# Substitutions in a nanobody directed at a DUF1902 domain

The target is a DUF1902 domain-containing protein from Sphingomonadales: MKPEPILSVQVAVEWDDEAGVWVATSDDVPGLTAEHADFRALQGIVLELIPVLLVENDMLPDLHGQQQLPVHIAASALAKGKALVAA

The binder is a nanobody with the starting sequence: QVQLVESGGGSVQAGGSLRLSCAASGKTSSIRVMGWFRQAPGKEREGVAALTIALDRTYYADSVKGRFTVSLDNAKNTVYLQMNSLKPEDTALYYCAAALRFSFETLRPEAYDYWGQGTQVTVSA

In silico complex, binder last:
Amino acid sequence: MKPEPILSVQVAVEWDDEAGVWVATSDDVPGLTAEHADFRALQGIVLELIPVLLVENDMLPDLHGQQQLPVHIAASALAKGKALVAA
Amino acid sequence: QVQLVESGGGSVQAGGSLRLSCAASGKTSSIRVMGWFRQAPGKEREGVAALTIALDRTYYADSVKGRFTVSLDNAKNTVYLQMNSLKPEDTALYYCAAALRFSFETLRPEAYDYWGQGTQVTVSA
């Protein structure tokens, strides 16, 4: 039985309202915990960090001659509020 | 477990230069960001300069841009702060700090996990 190759890196981004930053993590990339107030900046930084961290961890998958590793980034935020209801 | 030891502080006349060093020891391979902070008497600690190790990017407070340079010697686990064109307003206790996560809020003290004990810089008019 052969292990399935990693087809893409999954990154979760979550808004931390108390700290005022977006926080990126990934189960596919140990050590990837990155934060930035600017979501677009965080996306770029995550893309730069992933290959560095995979190499540090000796986890870079076989790219079969390809020079790019697909990355999927999904972001979410929880916001809670109260709507005024007229009596 | 990271220990940080600053050195290189001292007294200098305005317009002079000093170079601060921060030697890191312990689990230094876990360090992702190194920063320099300063605190003058009666003021809050403020960020001065920072460097992200994996990306080799530097950040500076507006008050020191063009005058201060942060750099890293990976072989020695040592970060430096080259301070040129020093002013009396730069007088402060200078701290080295390290973060174990990739925080890009690099001049905020809350981003940092470990702190040195500080080295005094005094700039006379």

The site comprises the target's strand Ala34–His36, the loop preceding it, and a helix running through Ile45, Glu48, Leu49 and Glu56. The binder's CDR3 initially lies along the strand, while CDR1 and CDR2 meet the helix. Numbering is sequential along each chain and follows no antibody scheme.

All structures and binding changes described here are computational predictions, not observations. Each variant is built on, and compared with, the best design so far, termed the parent sequence.

## CDR3 along the strand

F102V/S103R alters two adjacent binder residues. Phe102 forms backbone hydrogen bonds with target Thr33 and Glu35 and rests against Ala34, Leu49 and Leu53, while Ser103 hydrogen-bonds to target Glu35. The variant's predicted hold on the target is looser than the parent's. No reliable pose emerges, but valine may be too small to span the gap between strand and helix.

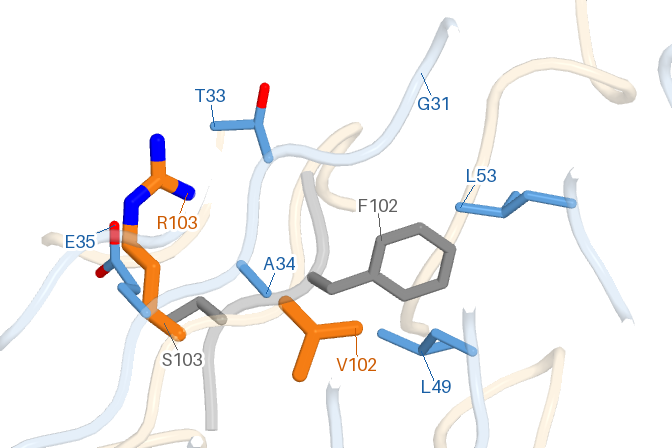
F102V/S103R overlaid on the parent's pose near target Glu35, Leu49 and Leu53, with old side chains gray, new ones orange and target residues blue. Here and below, any dashes link polar atoms that lie close in one sampled model; the discussion ignores those that don't recur across predictions.

R101K/S103F replaces Arg101, which touches target Thr33 and forms a salt bridge with Glu35, together with Ser103. The prediction places it level with the parent, which is retained. Both new side chains lie against target Glu35, although the salt bridge and two hydrogen bonds to it are lost. Added packing may offset the missing polar contacts.

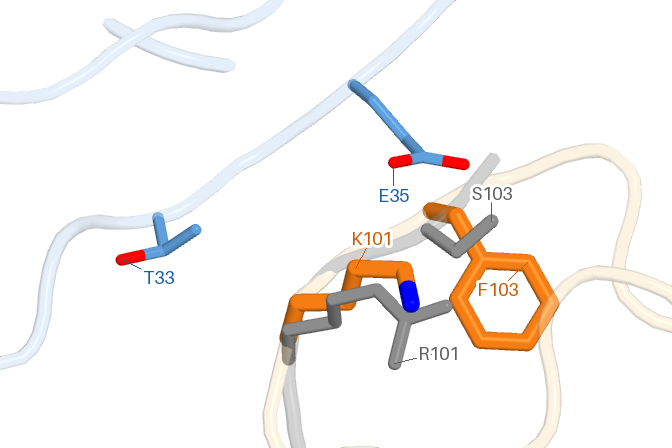
R101K/S103F with target Thr33 and Glu35.

In L55I/E105Y, the outgoing Leu55 contacts target Leu49, and Glu105 touches target Val21 and hydrogen-bonds to the backbone of Ala37. The result is a large loss of predicted affinity. The complex cannot be modelled with confidence, so the branched isoleucine, the bulky tyrosine or both could be responsible.

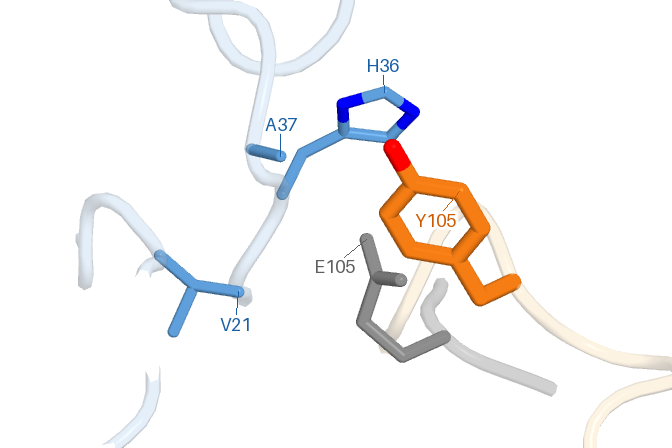
E105Y with target Val21, His36 and Ala37.

## The flanking loops and the helix

R32F/F102M removes the salt bridge between Arg32 in CDR1 and target Glu56, along with the ring of Phe102 beside target Leu49 and Leu53. The computed outcome is a severe loss of binding, with no dependable pose. Flexible methionine may fill the space less well than a flat ring, though its effect cannot be separated from that of R32F.

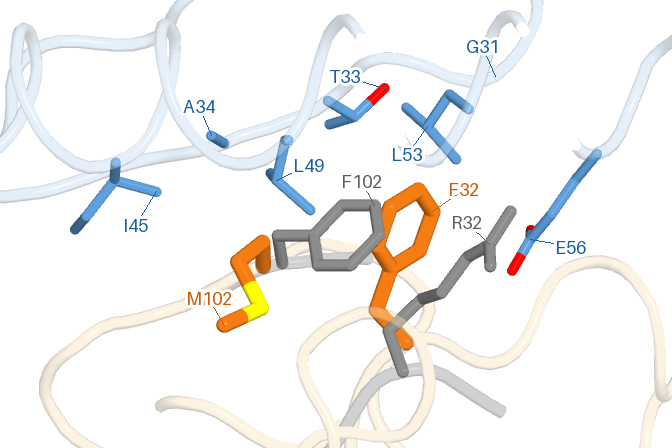
R32F/F102M with target Thr33, Ala34, Leu49, Leu53 and Glu56.

R32K/R57A changes both arginines that pair with the helix, Arg32 with target Glu56 and Arg57 with target Glu48. Predicted binding holds steady, and the parent stays. The binder's Lys32 only grazes target Gly31 and its Ala57 makes no lasting contact, while its Phe104 gains contact with target Leu49. Both salt bridges thus appear dispensable here, perhaps because water competes for exposed charges.

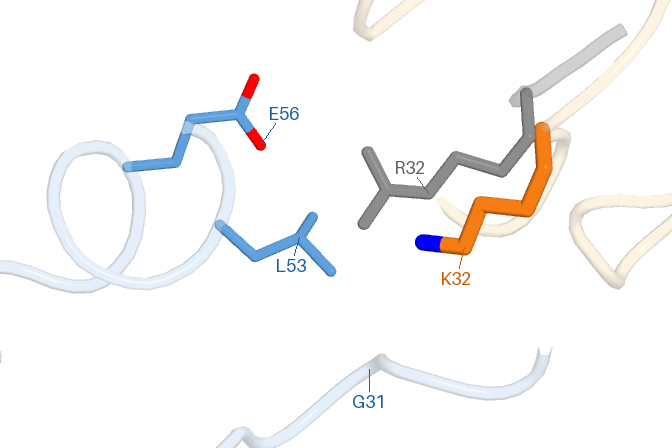
R32K with target Gly31, Leu53 and Glu56.

R57Y/E105Y exchanges Arg57, the partner of target Glu48, and Glu105, which lies by target Val21 and Ala37. The modelled hold is far looser, and the binder's placement is uncertain. Since Arg57 could be given up in the preceding variant, and both E105Y variants fare badly, tyrosine at 105 is the likelier cause, although it is never tested alone.

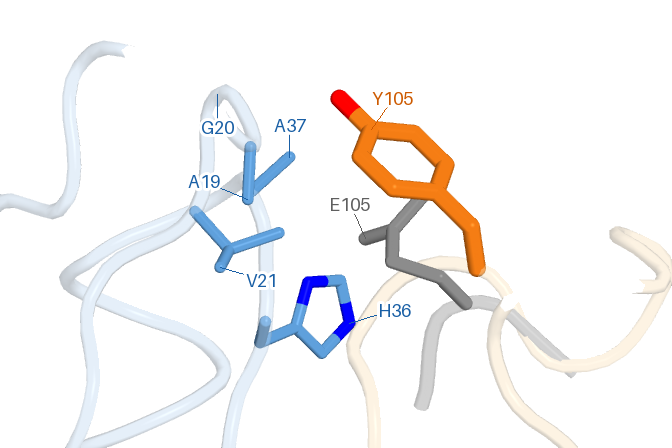
E105Y overlaid on the parent's pose near target Val21, His36 and Ala37.

## Between strand and helix

F102Y/E105D/D113N adds a hydroxyl to the ring beside target Ala34, Leu49 and Leu53, shortens the acid touching target Val21, and neutralizes Asp113, which has no stable contact. The prediction places it above the parent, and it becomes the new parent sequence.

The pose shifts. Tyr102 keeps the backbone bonds and the contacts with target Ala34 and Leu49, but neither Asp105 nor Asn113 engages the target steadily. Arg32 leaves target Glu56 for Gly31 and Thr33, while Ser103 and Phe104 lose hydrogen bonds to target Glu35. Shedding a negative charge may help against this acidic surface, but no single substitution can be credited.

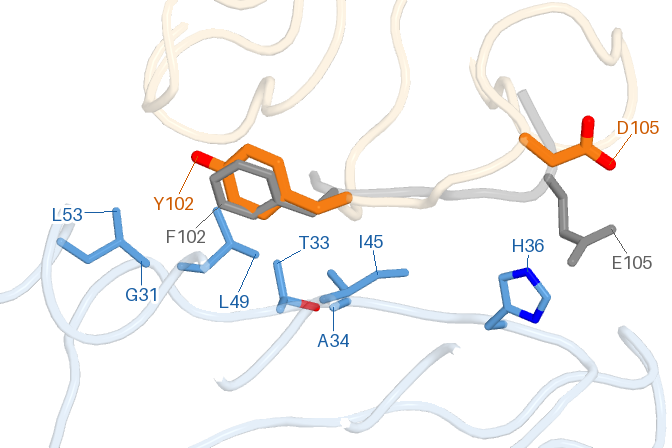
F102Y/E105D with target Thr33, Ala34, His36, Leu49 and Leu53.

T52I/A111Y alters Thr52, which has no steady target contact, and Ala111, which only brushes target Glu35. Predicted affinity rises greatly, and both substitutions are carried forward. Tyr111 lies against target Glu35, and Ser103 gains a hydrogen bond to that residue's backbone. The ring plausibly enlarges the interface and steadies CDR3, although Ile52, still without a stable contact, could contribute indirectly.

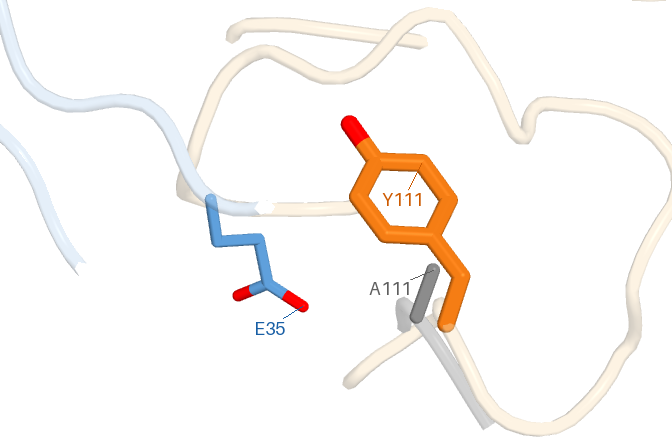
A111Y with target Glu35.

A54K/Y102L changes Ala54, which skims target Leu49, Val52, Leu53 and Glu56, and Tyr102, seated against target Ala34 and Leu49. The outcome is a large predicted loss of binding, with no trustworthy pose. Lysine may crowd a mostly nonpolar part of the helix, and leucine may be a poor substitute for the ring.

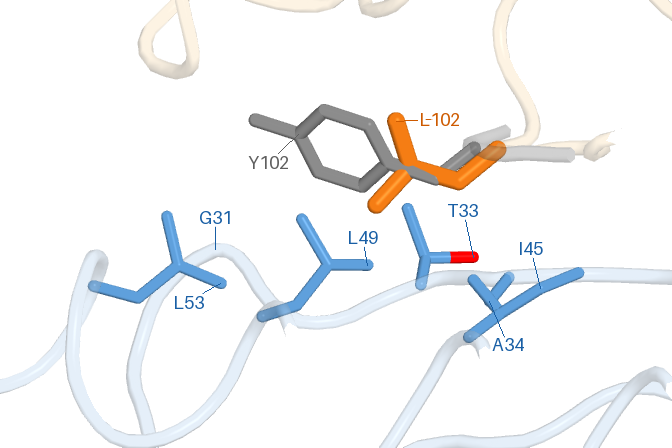
Y102L overlaid on the parent's pose near target Thr33, Ala34, Leu49 and Leu53.

R57K/R101N/Y102R alters Arg57, paired with target Glu48, and Tyr102, beside target Leu49, as well as Arg101, which now forms salt bridges with target Asp16 and Glu35 and lies across Val23, Thr33 and Ala34. Computed binding worsens sharply, and no clear pose is found. Asparagine cannot form those salt bridges, and arginine at 102 would probably place a charge among nonpolar side chains.

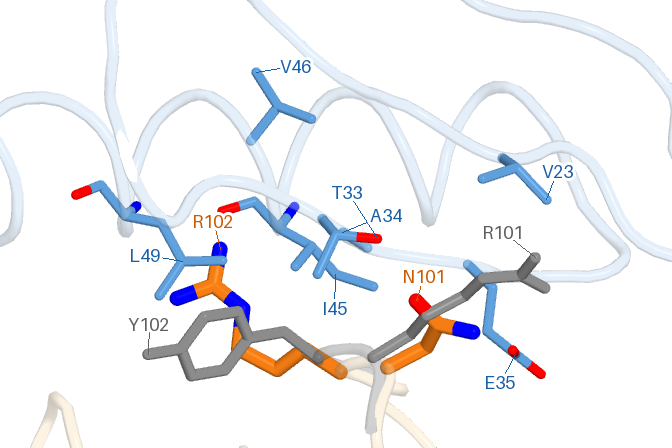
R101N/Y102R overlaid on the parent's pose near target Val23, Thr33, Glu35 and Leu49.

## Around target His36 and the helix face

M34V/F104T replaces the binder's Met34, which makes no stable target contact, and Phe104, which leans on target Ile45 and Glu48. The predicted hold is firmer, and this variant becomes the parent sequence. Thr104 hydrogen-bonds to target His36 and still touches Ile45, while Arg32 loses its bond to target Gly31. Threonine's hydroxyl and methyl seem suited to this mixed polar and nonpolar spot, but Val34 may also act from within the binder.

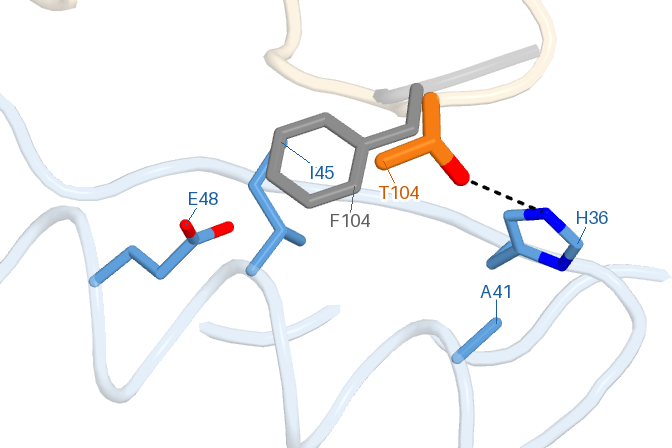
F104T with target His36, Ala41, Ile45 and Glu48.

A54G/S103D removes the methyl group of Ala54 near the target helix and replaces Ser103, which hydrogen-bonds to the backbone of target Glu35. The prediction falls far below the parent and offers no credible pose. Aspartate beside target Glu35 would be expected to repel it, and glycine may loosen CDR2.

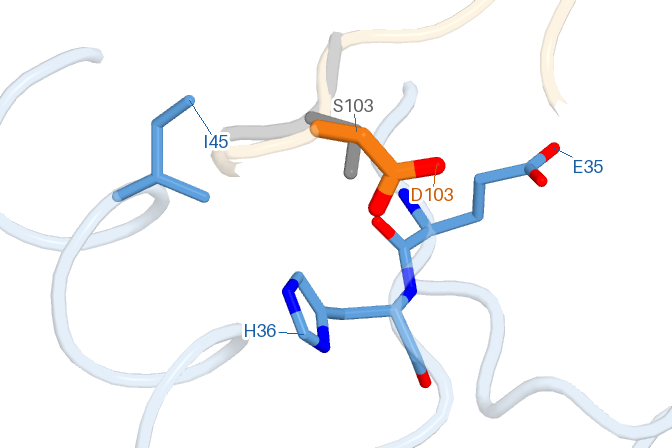
S103D overlaid on the parent's pose near target Glu35, His36 and Ile45.

L55M/D105S changes Leu55, which nestles against target Glu48, Leu49 and Val52, and Asp105, in slight contact with target His36. Predicted affinity declines. Ser105 gains a hydrogen bond to target His36 and Tyr102 reaches target Leu53, but Met55 no longer contacts target Val52. A poorer fit to the helix may outweigh the new contacts.

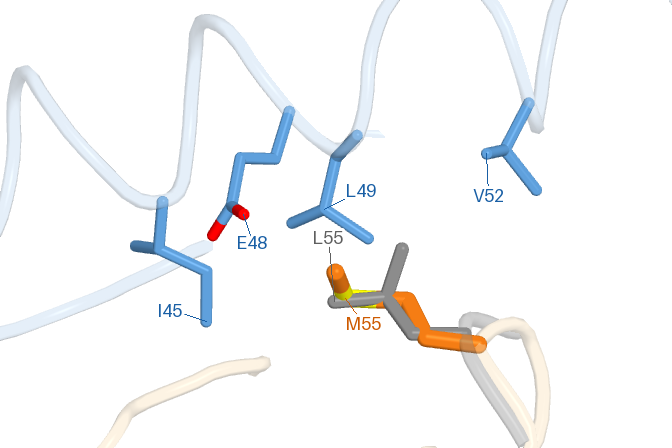
L55M with target Ile45, Glu48, Leu49 and Val52.

A54I/L55A/L100S alters Ala54 and Leu55, both facing target Leu49 and Val52, and Leu100, which brushes target Thr33. The modelled outcome is a large loss of binding. The binder adopts a different pose, with Ile54 against target Asp16, Ala55 just reaching target Glu14 and Thr25, and Ser100 out of steady contact. Exchanging small and large side chains in CDR2 probably spoils its match to the helix.

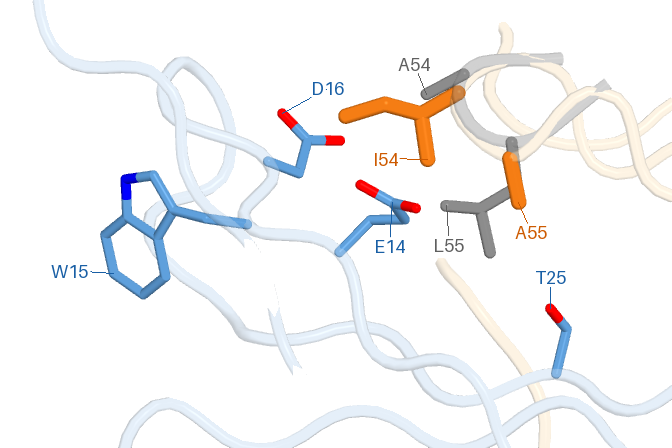
A54I/L55A, with the parent laid onto the new pose, near target Glu14, Trp15, Asp16 and Thr25.

## Across the whole site

R32Y/Y102K replaces Arg32, now only lightly touching target Gly31 and Thr33, and Tyr102, set against target Ala34 and Leu49. Predicted binding is much worse, and the pose is unresolved. As with arginine, a charge at 102 is likely to suit its nonpolar surroundings poorly, though R32Y may share the cost.

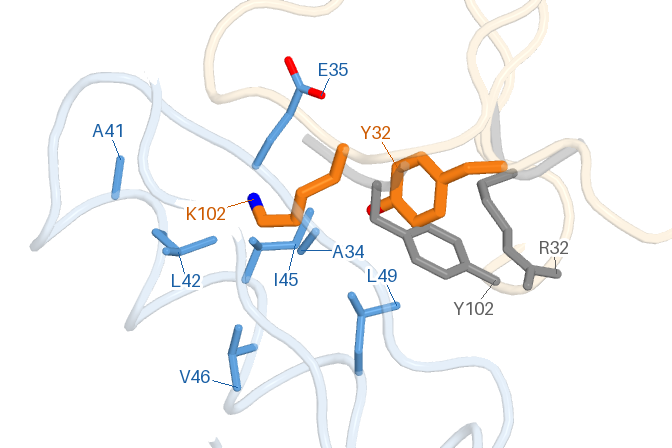
R32Y/Y102K overlaid on the parent's pose near target Ala34, Glu35, Ile45 and Leu49.

T104F/D105E restores two starting residues in place of Thr104, bonded to target His36, and Asp105, which grazes it. The computed hold is far looser, with no reliable pose. Phenylalanine cannot make threonine's side-chain hydrogen bond, but this hardly explains so large a loss from a pair the starting design accommodates. Their fit presumably depends on the intervening substitutions.

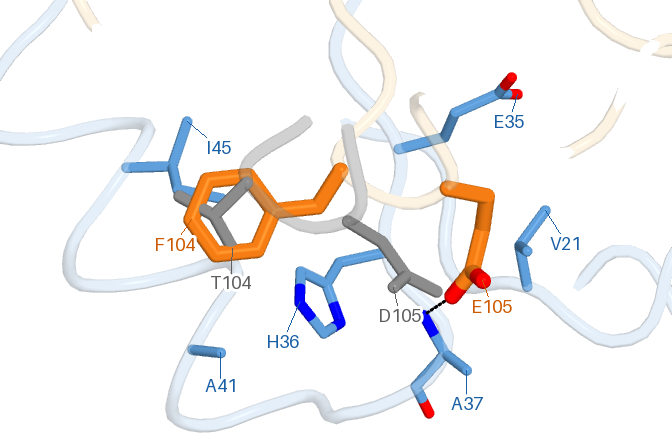
T104F/D105E with target Val21, Glu35, His36 and Ile45.

I52Y/L55F/R101Y introduces rings at Ile52, just touching target Ile45, at Leu55 on the target helix, and at Arg101, paired with target Glu35. The prediction places it far below the parent. Tyr52 contacts target Leu49, Phe55 contacts target Leu49 and Val52 but not Glu48, and Tyr101 keeps arginine's packing without the salt bridge. Since R101K/S103F loses that bridge at no net predicted cost, crowding in CDR2 may matter as well.

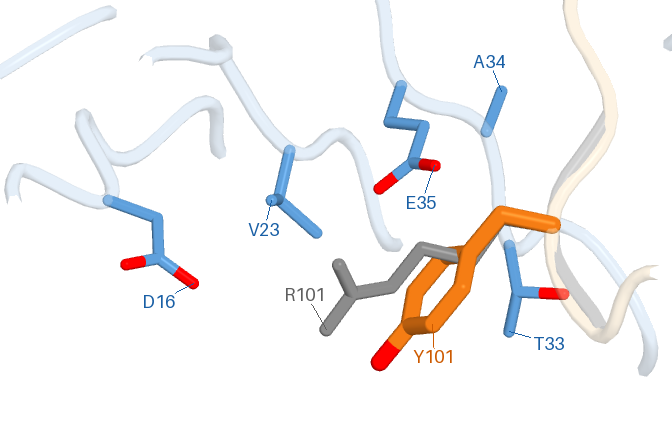
R101Y with target Asp16, Val23, Thr33, Ala34 and Glu35.

## What the target wants from a binder

The best design carries M34V/T52I/F102Y/F104T/E105D/A111Y/D113N. It has a confidently modelled interface and is predicted to bind far better than the starting design.

Its sequence is: QVQLVESGGGSVQAGGSLRLSCAASGKTSSIRVVGWFRQAPGKEREGVAALIIALDRTYYADSVKGRFTVSLDNAKNTVYLQMNSLKPEDTALYYCAAALRYSTDTLRPEYYNYWGQGTQVTVSA

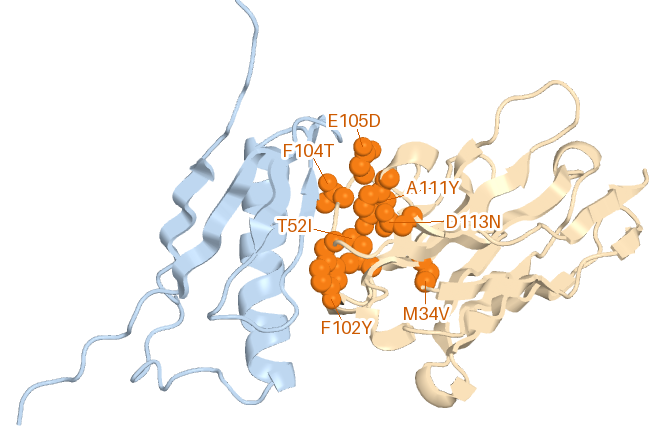
The final complex, with the target pale blue, the binder pale orange and side chains that differ from the start as orange spheres.

The predictions favor an interface carried by CDR3 residues 101–104. Binder position 102 pairs its backbone with target Thr33 and Glu35 and appears to need an aromatic ring against Ala34 and Leu49. Every non-aromatic replacement lowers predicted binding, although each comes with other substitutions. Arg101, Ser103 and Tyr111 surround target Glu35 with a positive charge, a hydrogen bond and a ring, while the small, polar Thr104 links target His36 and Ile45.

On the helix, the predictions favor a small residue at binder position 54 and leucine at 55, against target Glu48, Leu49 and Val52. Arg57 retains its salt bridge with target Glu48, but both it and Arg32 appear replaceable, at least in the starting design. With the caveat that no substitution is tested alone, the predictions argue against charged or aliphatic residues at binder position 102, charge at 103, tyrosine at 105, and added bulk at 54 and 55.